A helical minibinder against a bacterial ferredoxin

The target was a bacterial protein annotated as a ferredoxin. Its binding site was a largely helical surface with a nonpolar middle, bordered by arginines at one end and acidic side chains at the other.

Target sequence: MDECIKNCQECHAACASLIPHCLHLGGSHSSKEHIGLLQDCAHICATALSFMLRESPRHTLTCGACAAVCRECATDCEAGANGDAWMLACAEQCRTCADSCARMVSLRMPAVSMH

Starting binder, 71 residues: DEEEEDDEAMEALEALLKELKEMLKEIEADGGEDSEEERRELKVLIFLVRRVLRRVRERKEEREIEREEDD

Modelled complex:
């Protein structure tokens, strides 16, 4: 859980800080679809973080949503980066976050593996 | 292999959306007035997952249109 909390914090910051960077670059980087996805990813990461910190029993559902959105965000950043180091770094952070969130979903049933 | 990735993403997102809707129904059915914040957050999650699912579906439709044009 602590790893996933850290990754969600870092991914939230990466996605949120990338928005003004992409708006500054302009052109396809400032498209509604790209900026909207960054906003969605930042939002879901903050939401997943909140559920984990509050120890909500529903945190596995928010982690699942976070993993899916972060994977899509990473794909979008990779496709549109055109060599931009910030976009590539954000994509890597999003994939790291997605992987840790997916592990949280997979670990929710440890009792099954006791046999 | 982009088509296969989109199919896998669509399946995962559709399954997640189904689980989220079922959880929301359970919370609403219990009449848990003390969990209003969680209900609100689940509704936002459903909205966000639907947006991502729409994005993946649109990408798949674009490939299907290109395939038809090649005929």
């Amino acid at each position: 859980m602590d790893e996933c909390i850290k990754n969600c914090q870092e991914c939230h910051a990466a996605c949120a800080s990338l928005i003004p960077h992409c708006l500054h670059l302009g052109g396809s980087h400032s498209s509604k679809e790209h900026i909207g996805l960054l906003q969605d990813c930042a939002h879901i990461c903050a939401t997943a973080l909140s559920f984990m910190l509050r120890e909500s029993p529903r945190h596995t559902l928010t982690c699942g949503a976070c993993a899916a959105v972060c994977r899509e965000c990473a794909t979008d950043c990779e496709a549109g980066a055109n060599g931009d180091a910030w976009m590539l770094a954000c994509a890597e952070q999003c994939r790291t976050c997605a992987d840790s969130c997916a592990r949280m979903v997979s670990l929710r049933m440890p009792a099954v593996s006791m046999h | 292999d982009e088509e296969e990735e989109d199919d896998e993403a669509m399946e995962a997102l559709e399954a997640l959306l189904k689980e989220l809707k079922e959880m929301l129904k359970e919370i609403e059915a219990d009449g848990g007035e003390d969990s209003e914040e969680e209900r609100r957050e689940l509704k936002v999650l459903i909205f966000l997952v639907r947006r991502v699912l729409r994005r993946v579906r649109e990408r798949k439709e674009e490939r299907e249109i290109e395939r038809e044009e090649d005929d």

The binder's first helix lay across target R58, L61, G64, A65 and A68. Its second ran from target R54 and R58, past F51, T47, I44 and V69, to the acidic D40, E72 and D76. All structures and effects on binding described here were computed predictions, and none was measured. Each round changed the binder, starting from the best design so far and being judged against it, and changes were carried forward only where stated.

Round 1 made V44A, shortening a valine that rested against target H43. There was reason to expect binding to be neither stronger nor weaker. The alanine had no lasting contact with the target, which suggested that the valine's contact had contributed little.

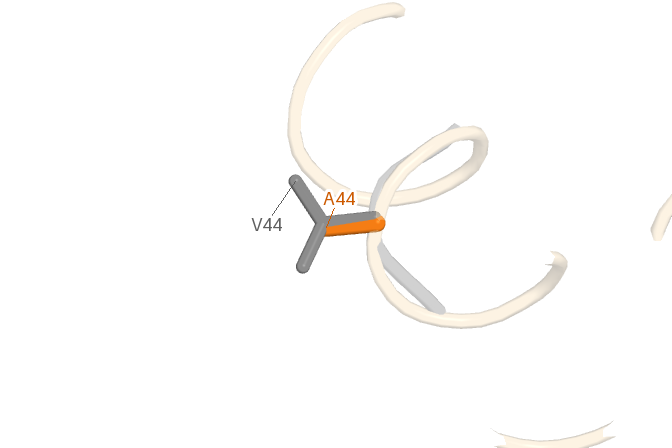
V44A, with the old binder laid onto the new pose; close-ups show the old side chain in gray, the new in orange and target residues in blue, though none is near enough to appear here. In every panel, a dashed line is a polar contact in that particular model; the text goes by what most predictions agree on, which may be fewer bonds.

Round 2 made R59H, replacing an arginine that formed a salt bridge with target E72. Binding was expected to decrease relative to the starting design, and the variant could not be placed on the target with confidence. Histidine is shorter and mostly uncharged at neutral pH, so it probably could not sustain the ion pair.

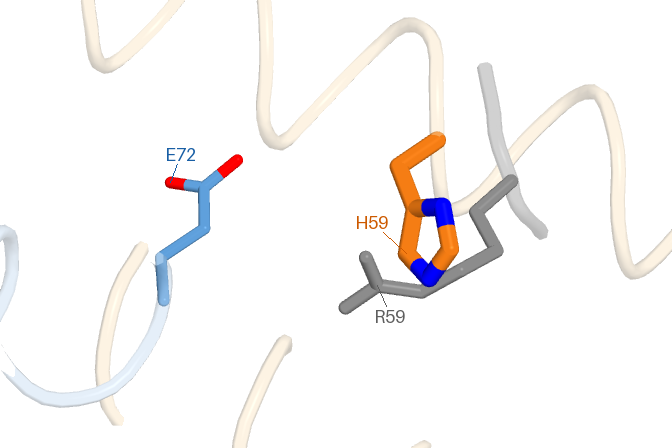
R59H beside target E72.

Round 3 combined E38I/L48A/R59Q. Binder E38 had formed salt bridges with target R54 and R58 and a hydrogen bond with S56; binder L48 had lain against target D40 and H43, and binder R59 had paired with target E72. The variant was predicted to be a weaker binder, with no reliable placement. Losing charge pairs at both ends of the site was a plausible cause, but no single change could be blamed.

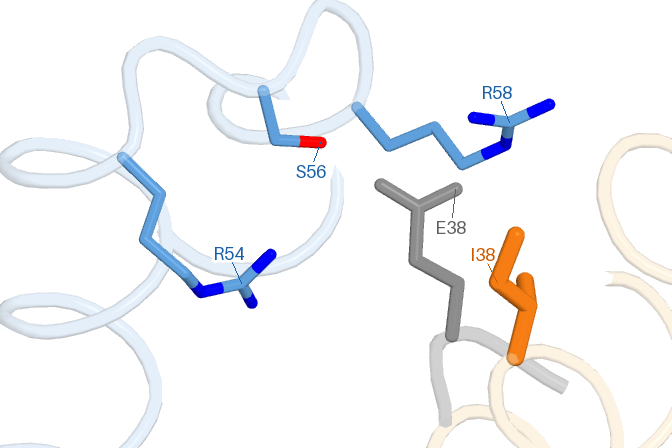
E38I with target R54, S56 and R58, the variant laid onto the earlier design's pose.

Round 4 made V52E, at a valine nestled against target V69 and E72. With this change applied, contact with the target was expected to weaken, and the bound arrangement became uncertain. The likely difficulty was a carboxylate set beside both a nonpolar side chain and another negative charge.

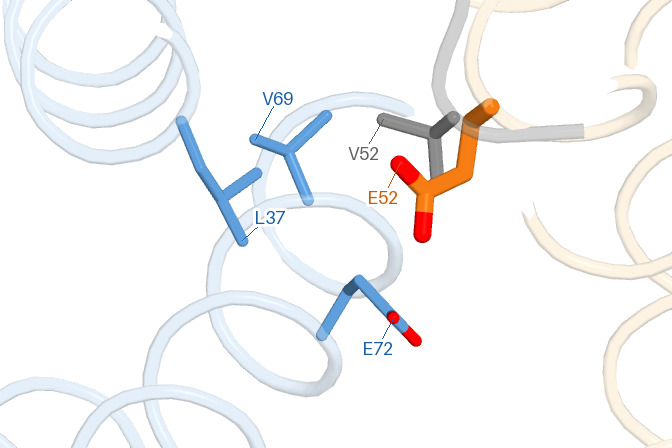
V52E with target L37, V69 and E72, the variant laid onto the earlier design's pose.

Round 5 examined M23A, at a first-helix methionine that leaned on target R58 and L61. Predicted binding was enhanced, and the change was carried forward. The alanine only grazed those residues, but in the second helix binder L42 now met target F51 and binder L45 reached target A65. Removing a long side chain may have let the binder settle more closely onto the nonpolar middle of the site.

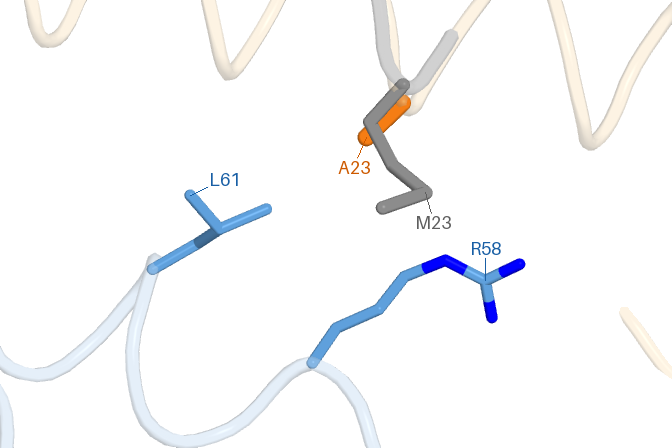
M23A beside target R58 and L61.

Round 6 combined I27V/E38T/R51Y. Binder I27 had touched target R58, binder E38 had engaged target F51, R54, S56 and R58, and binder R51 had paired with target D40. Together the changes were predicted to hurt binding. The new valine and threonine merely brushed target R58, and the tyrosine hardly reached target E33 and L37. Nonpolar contacts shifted, and binder E41 lost its bridge to target R54. The loss of ion pairs probably outweighed any new packing, although the share of each change was unknown.

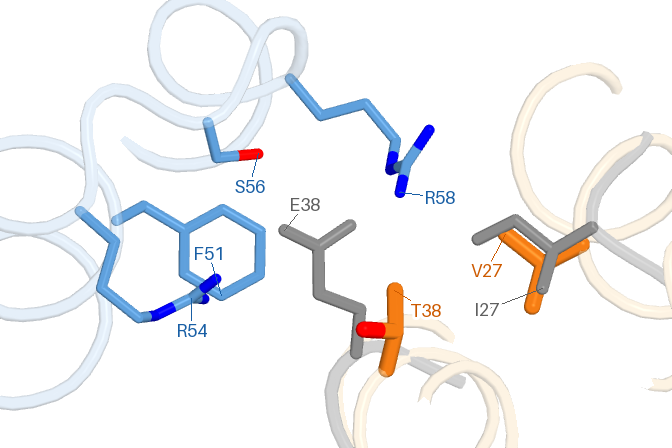
E38T and I27V with target F51, R54, S56 and R58.

Round 7 made L20I, at a leucine that by then only skimmed target L61. There was reason to expect about the same binding strength. The isoleucine sat more fully against target L61, while binder E19 lost that contact and binder E38 lost its bridge to target R54. The gain and the losses may have offset one another.

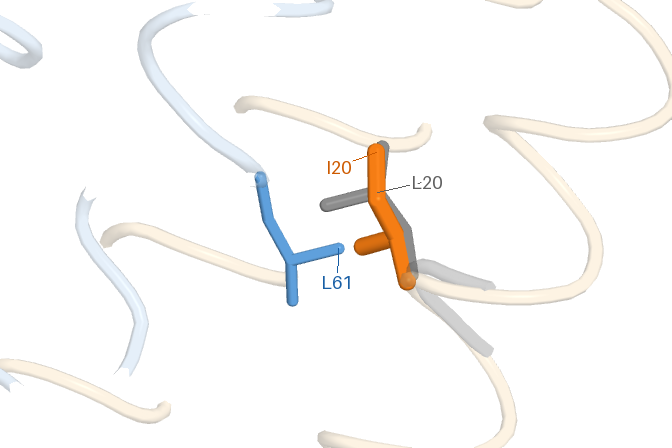
L20I beside target L61.

Round 8 made R55A, removing an arginine that lay along target L37 and E72 and formed salt bridges with E72 and D76. Binding was expected to fall below that of the best design so far. The alanine kept no stable contact; elsewhere, binder L16 reached target L61 and binder E38 parted from target R54. A methyl group presumably offered neither the reach nor the charge suited to the acidic patch.

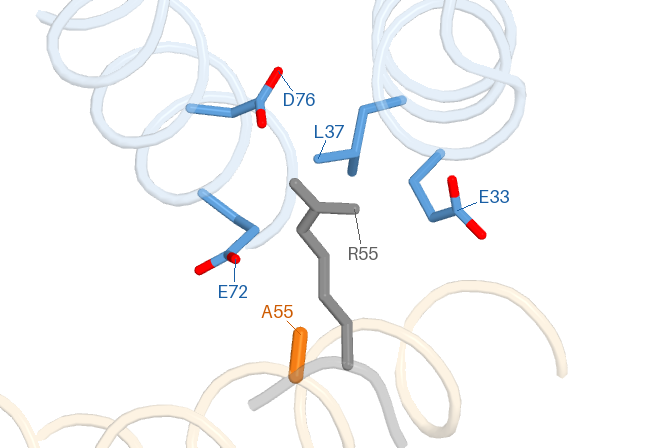
R55A with target E33, L37, E72 and D76.

Round 9 made R59E, reversing the charge of a residue paired with target E72. This variant was modelled as a weaker binder. The glutamate sat close to target E72, so repulsion had probably replaced attraction. Binder L48 gained contact with target I44, but binder L13, E38 and V44 lost their links to target A68, R54 and H43, respectively.

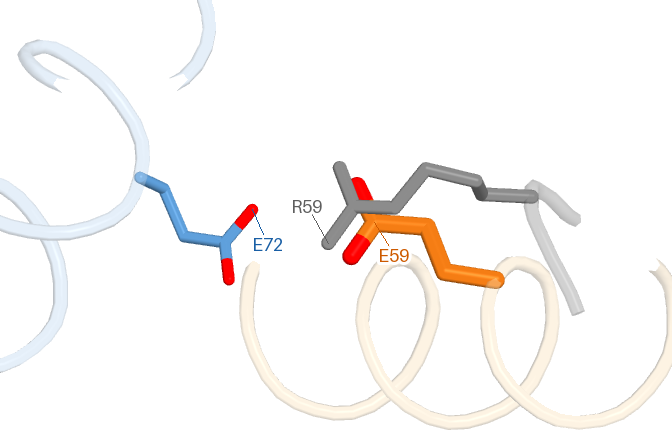
R59E beside target E72.

Round 10 made R55N, at the arginine spanning target L37, E72 and D76. On applying it, contact with the target was expected to weaken. The asparagine scarcely reached target E72, neighboring packing shifted, and binder E38 lost its bridge to target R54. Taken with the alanine result, this suggested that polarity alone could not stand in for a long, positively charged side chain.

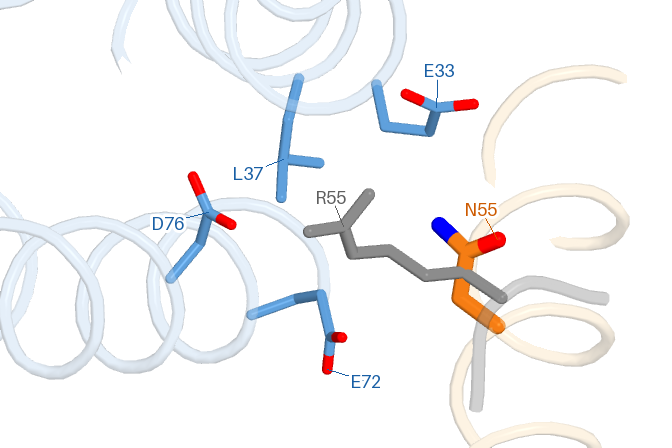
R55N with target E33, L37, E72 and D76.

Round 11 examined L48I, at the leucine lying against target D40 and H43. Computed binding was enhanced, and the change was kept alongside M23A. The isoleucine retained both contacts and added target V69. Binder R55 also packed against target D76, while binder L45 left target A65. Isoleucine has the size of leucine but branches nearer the backbone, a shape that may have fitted better between the target's helices.

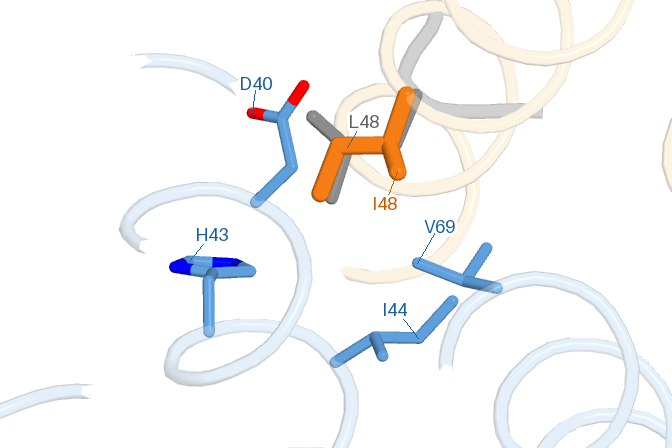
L48I with target D40, H43, I44 and V69.

Round 12 combined E8N/E38Q/R51P. Binder E8 had no regular partner, binder E38 had engaged target F51, R54, S56 and R58, and binder R51 had bridged to target D40. The set was predicted to hurt binding severely, and no trustworthy arrangement of the complex emerged. Glutamine lacks the charge that complemented the target's arginines, while proline both removes a positive charge and tends to break a helix. Either or both could have contributed.

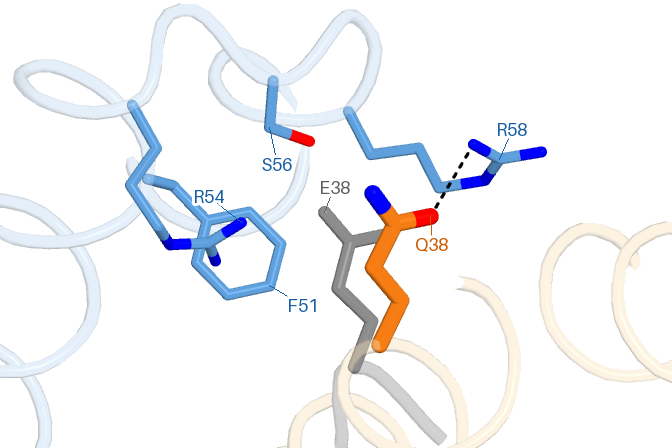
E38Q with target F51, R54, S56 and R58.

Round 13 made A9F, enlarging a first-helix alanine that had no persistent contact with the target. There was reason to expect neither a gain nor a loss in binding. The ring lay against target A68, R71 and E72, but binder L13 lost its hold on target A68. One nonpolar contact appeared to have been traded for another.

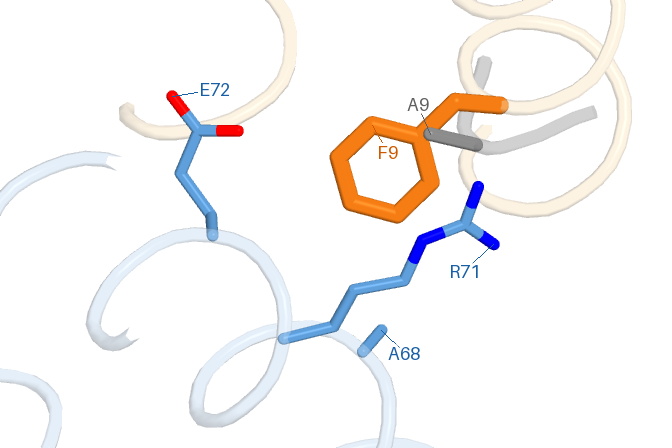
A9F with target A68, R71 and E72.

Round 14 made E19Q, at a glutamate resting on target L61. Binding was expected to stay level with the best design so far. The glutamine rested on the same leucine, suggesting that this contact relied on the side chain's carbon atoms and had little need of its charge.

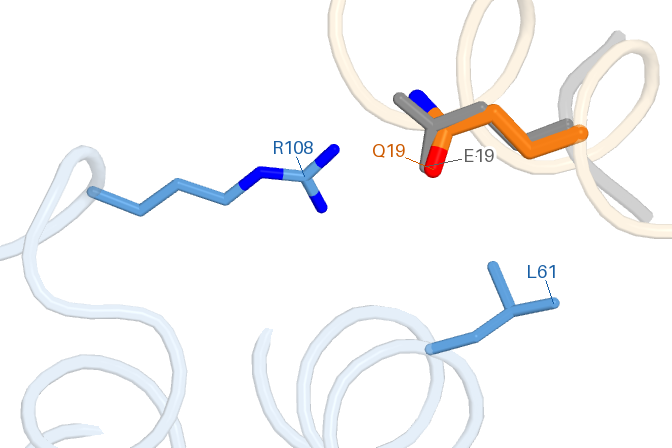
E19Q with target L61 and R108.

Round 15 made D30N, at an aspartate in marginal contact with target R58. The variant was predicted to be an equally effective binder. The asparagine had no consistent partner on the target. Although the aspartate had been opposite in charge to the arginine, it was probably too peripheral for that to matter.

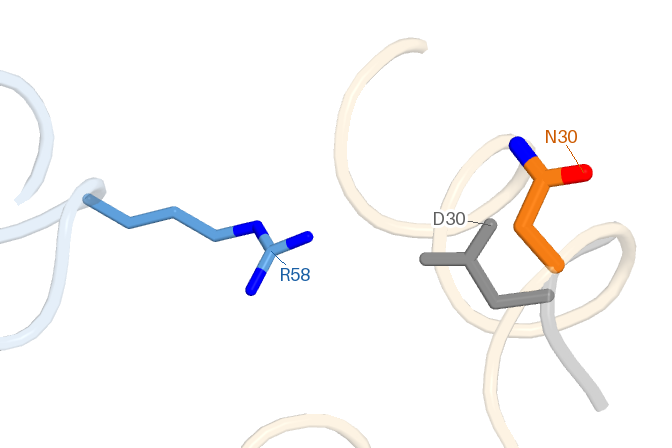
D30N near target R58.

Round 16 combined E19D/R55Q/V56A. Binder E19 had rested on target L61, binder R55 had engaged target L37, E72 and D76, and binder V56 had just reached target E72. With these changes applied, contact with the target was expected to weaken. The aspartate only grazed target L61, and neither the glutamine nor the alanine held a contact. Loss of the arginine's salt bridges fitted the earlier results at that position, though the other changes may have added to the cost.

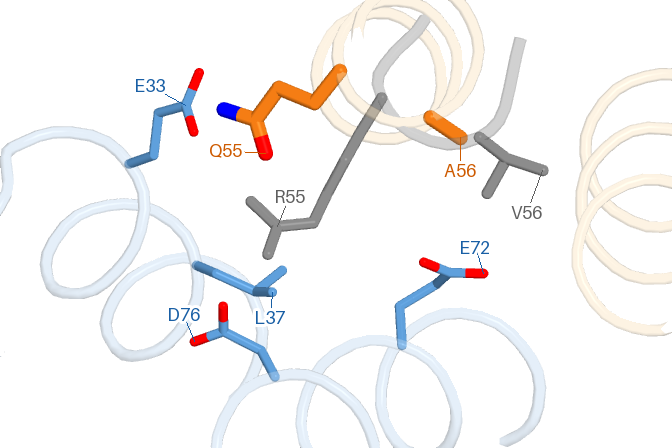
R55Q and V56A with target E33, L37, E72 and D76.

Round 17 examined R59Y, exchanging an arginine paired with target E72 for an aromatic residue. Predicted binding was diminished. The tyrosine found no stable contact, and although binder V56 moved against target E72, binder R55 lost its own bridge to that glutamate along with some packing. As with histidine and glutamate, the missing positive charge was the likely cause, and here the disturbance seemed to spread to the neighboring arginine.

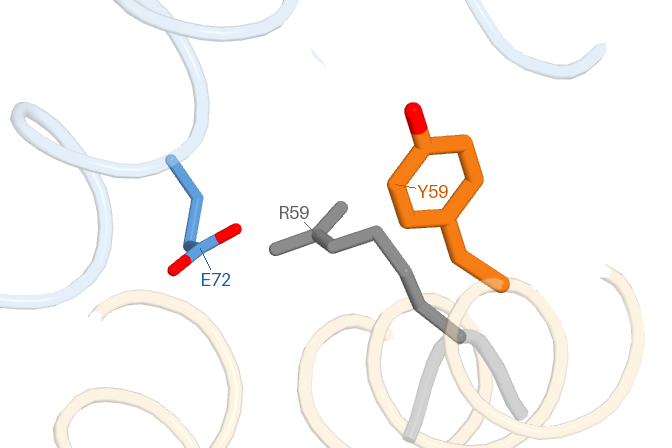
R59Y beside target E72.

Round 18 made E8N alone, at a glutamate with no sustained contact with the target. The change was computed to be neutral for binding, and the asparagine likewise stayed unengaged. This suggested that the large loss in round 12 had come from E38Q, R51P or the two together.

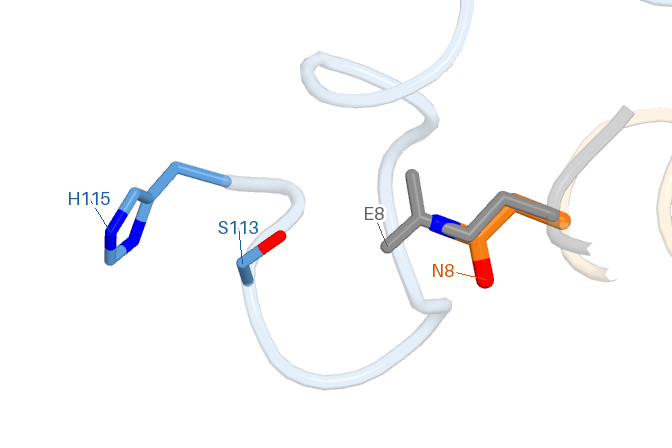
E8N with target S113 and H115.

Round 19 combined L16I/I27L/D71N. Binder L16 had covered target G64 and A65, binder I27 had touched target R58, and binder D71, at the end of the chain, had no regular partner. There was reason to expect stronger binding, and all three changes were kept. The new isoleucine and leucine met the same target residues as their predecessors, and the asparagine remained free. The contacts did not explain the gain, and no one change could be credited.

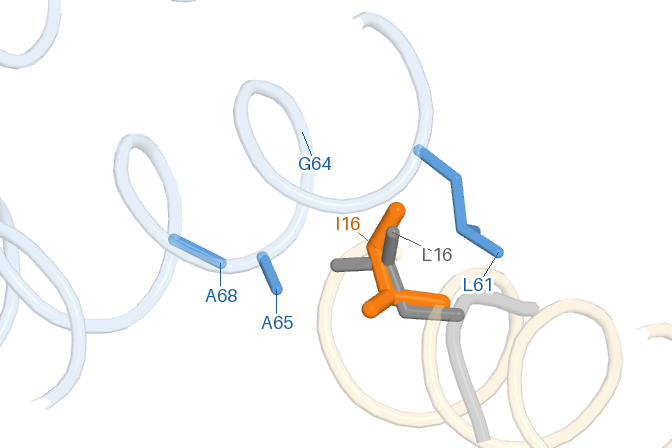
L16I with target L61, G64, A65 and A68.

The best design overall carried L16I/M23A/I27L/L48I/D71N. It was predicted to bind far better than the starting design, and its interface was modelled with confidence.

Final binder: DEEEEDDEAMEALEAILKELKEALKELEADGGEDSEEERRELKVLIFIVRRVLRRVRERKEEREIEREEDN

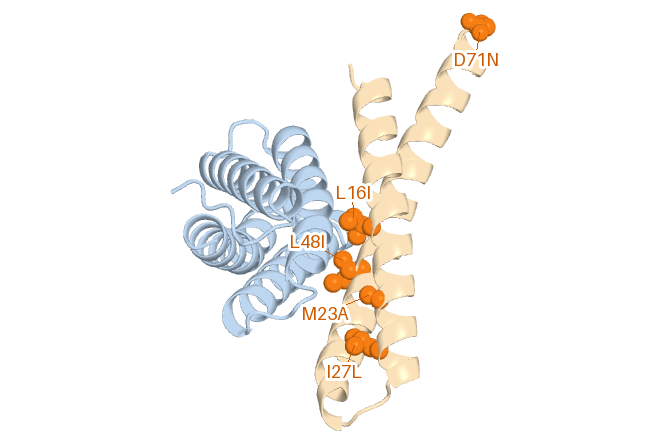
The whole final complex, with the target in pale blue, the binder in pale orange and the side chains that differ from the start as orange spheres.

The predictions favored a binder with complementary charges at both ends of its second helix. The clearest case was for arginines at binder positions 55 and 59, the first paired with target E72 and D76 and the second with E72, since every replacement tried lowered predicted binding. Binder R51 opposite target D40, and binder E38 opposite target R54, S56 and R58, also appeared worth keeping, although they were changed only in combinations. Binder E41 paired with target R54 but was never varied.

Between the charged ends, the predictions favored well-fitted aliphatic side chains: isoleucine at binder position 48 against target D40 and H43, valine at 52 against target V69 and E72, and a small alanine at 23 near target R58 and L61. Binder L13, I16, L20, L27, L42 and L45 filled out the nonpolar face, with I16 and L27 supported only as part of a set. The single changes tried at binder positions 8, 9, 19, 20, 30 and 44 made little predicted difference. The features to avoid were an acidic residue at binder position 52 or 59, a short or uncharged one at 55 or 59, and, probably, a neutral residue at 38 or a proline within the second helix.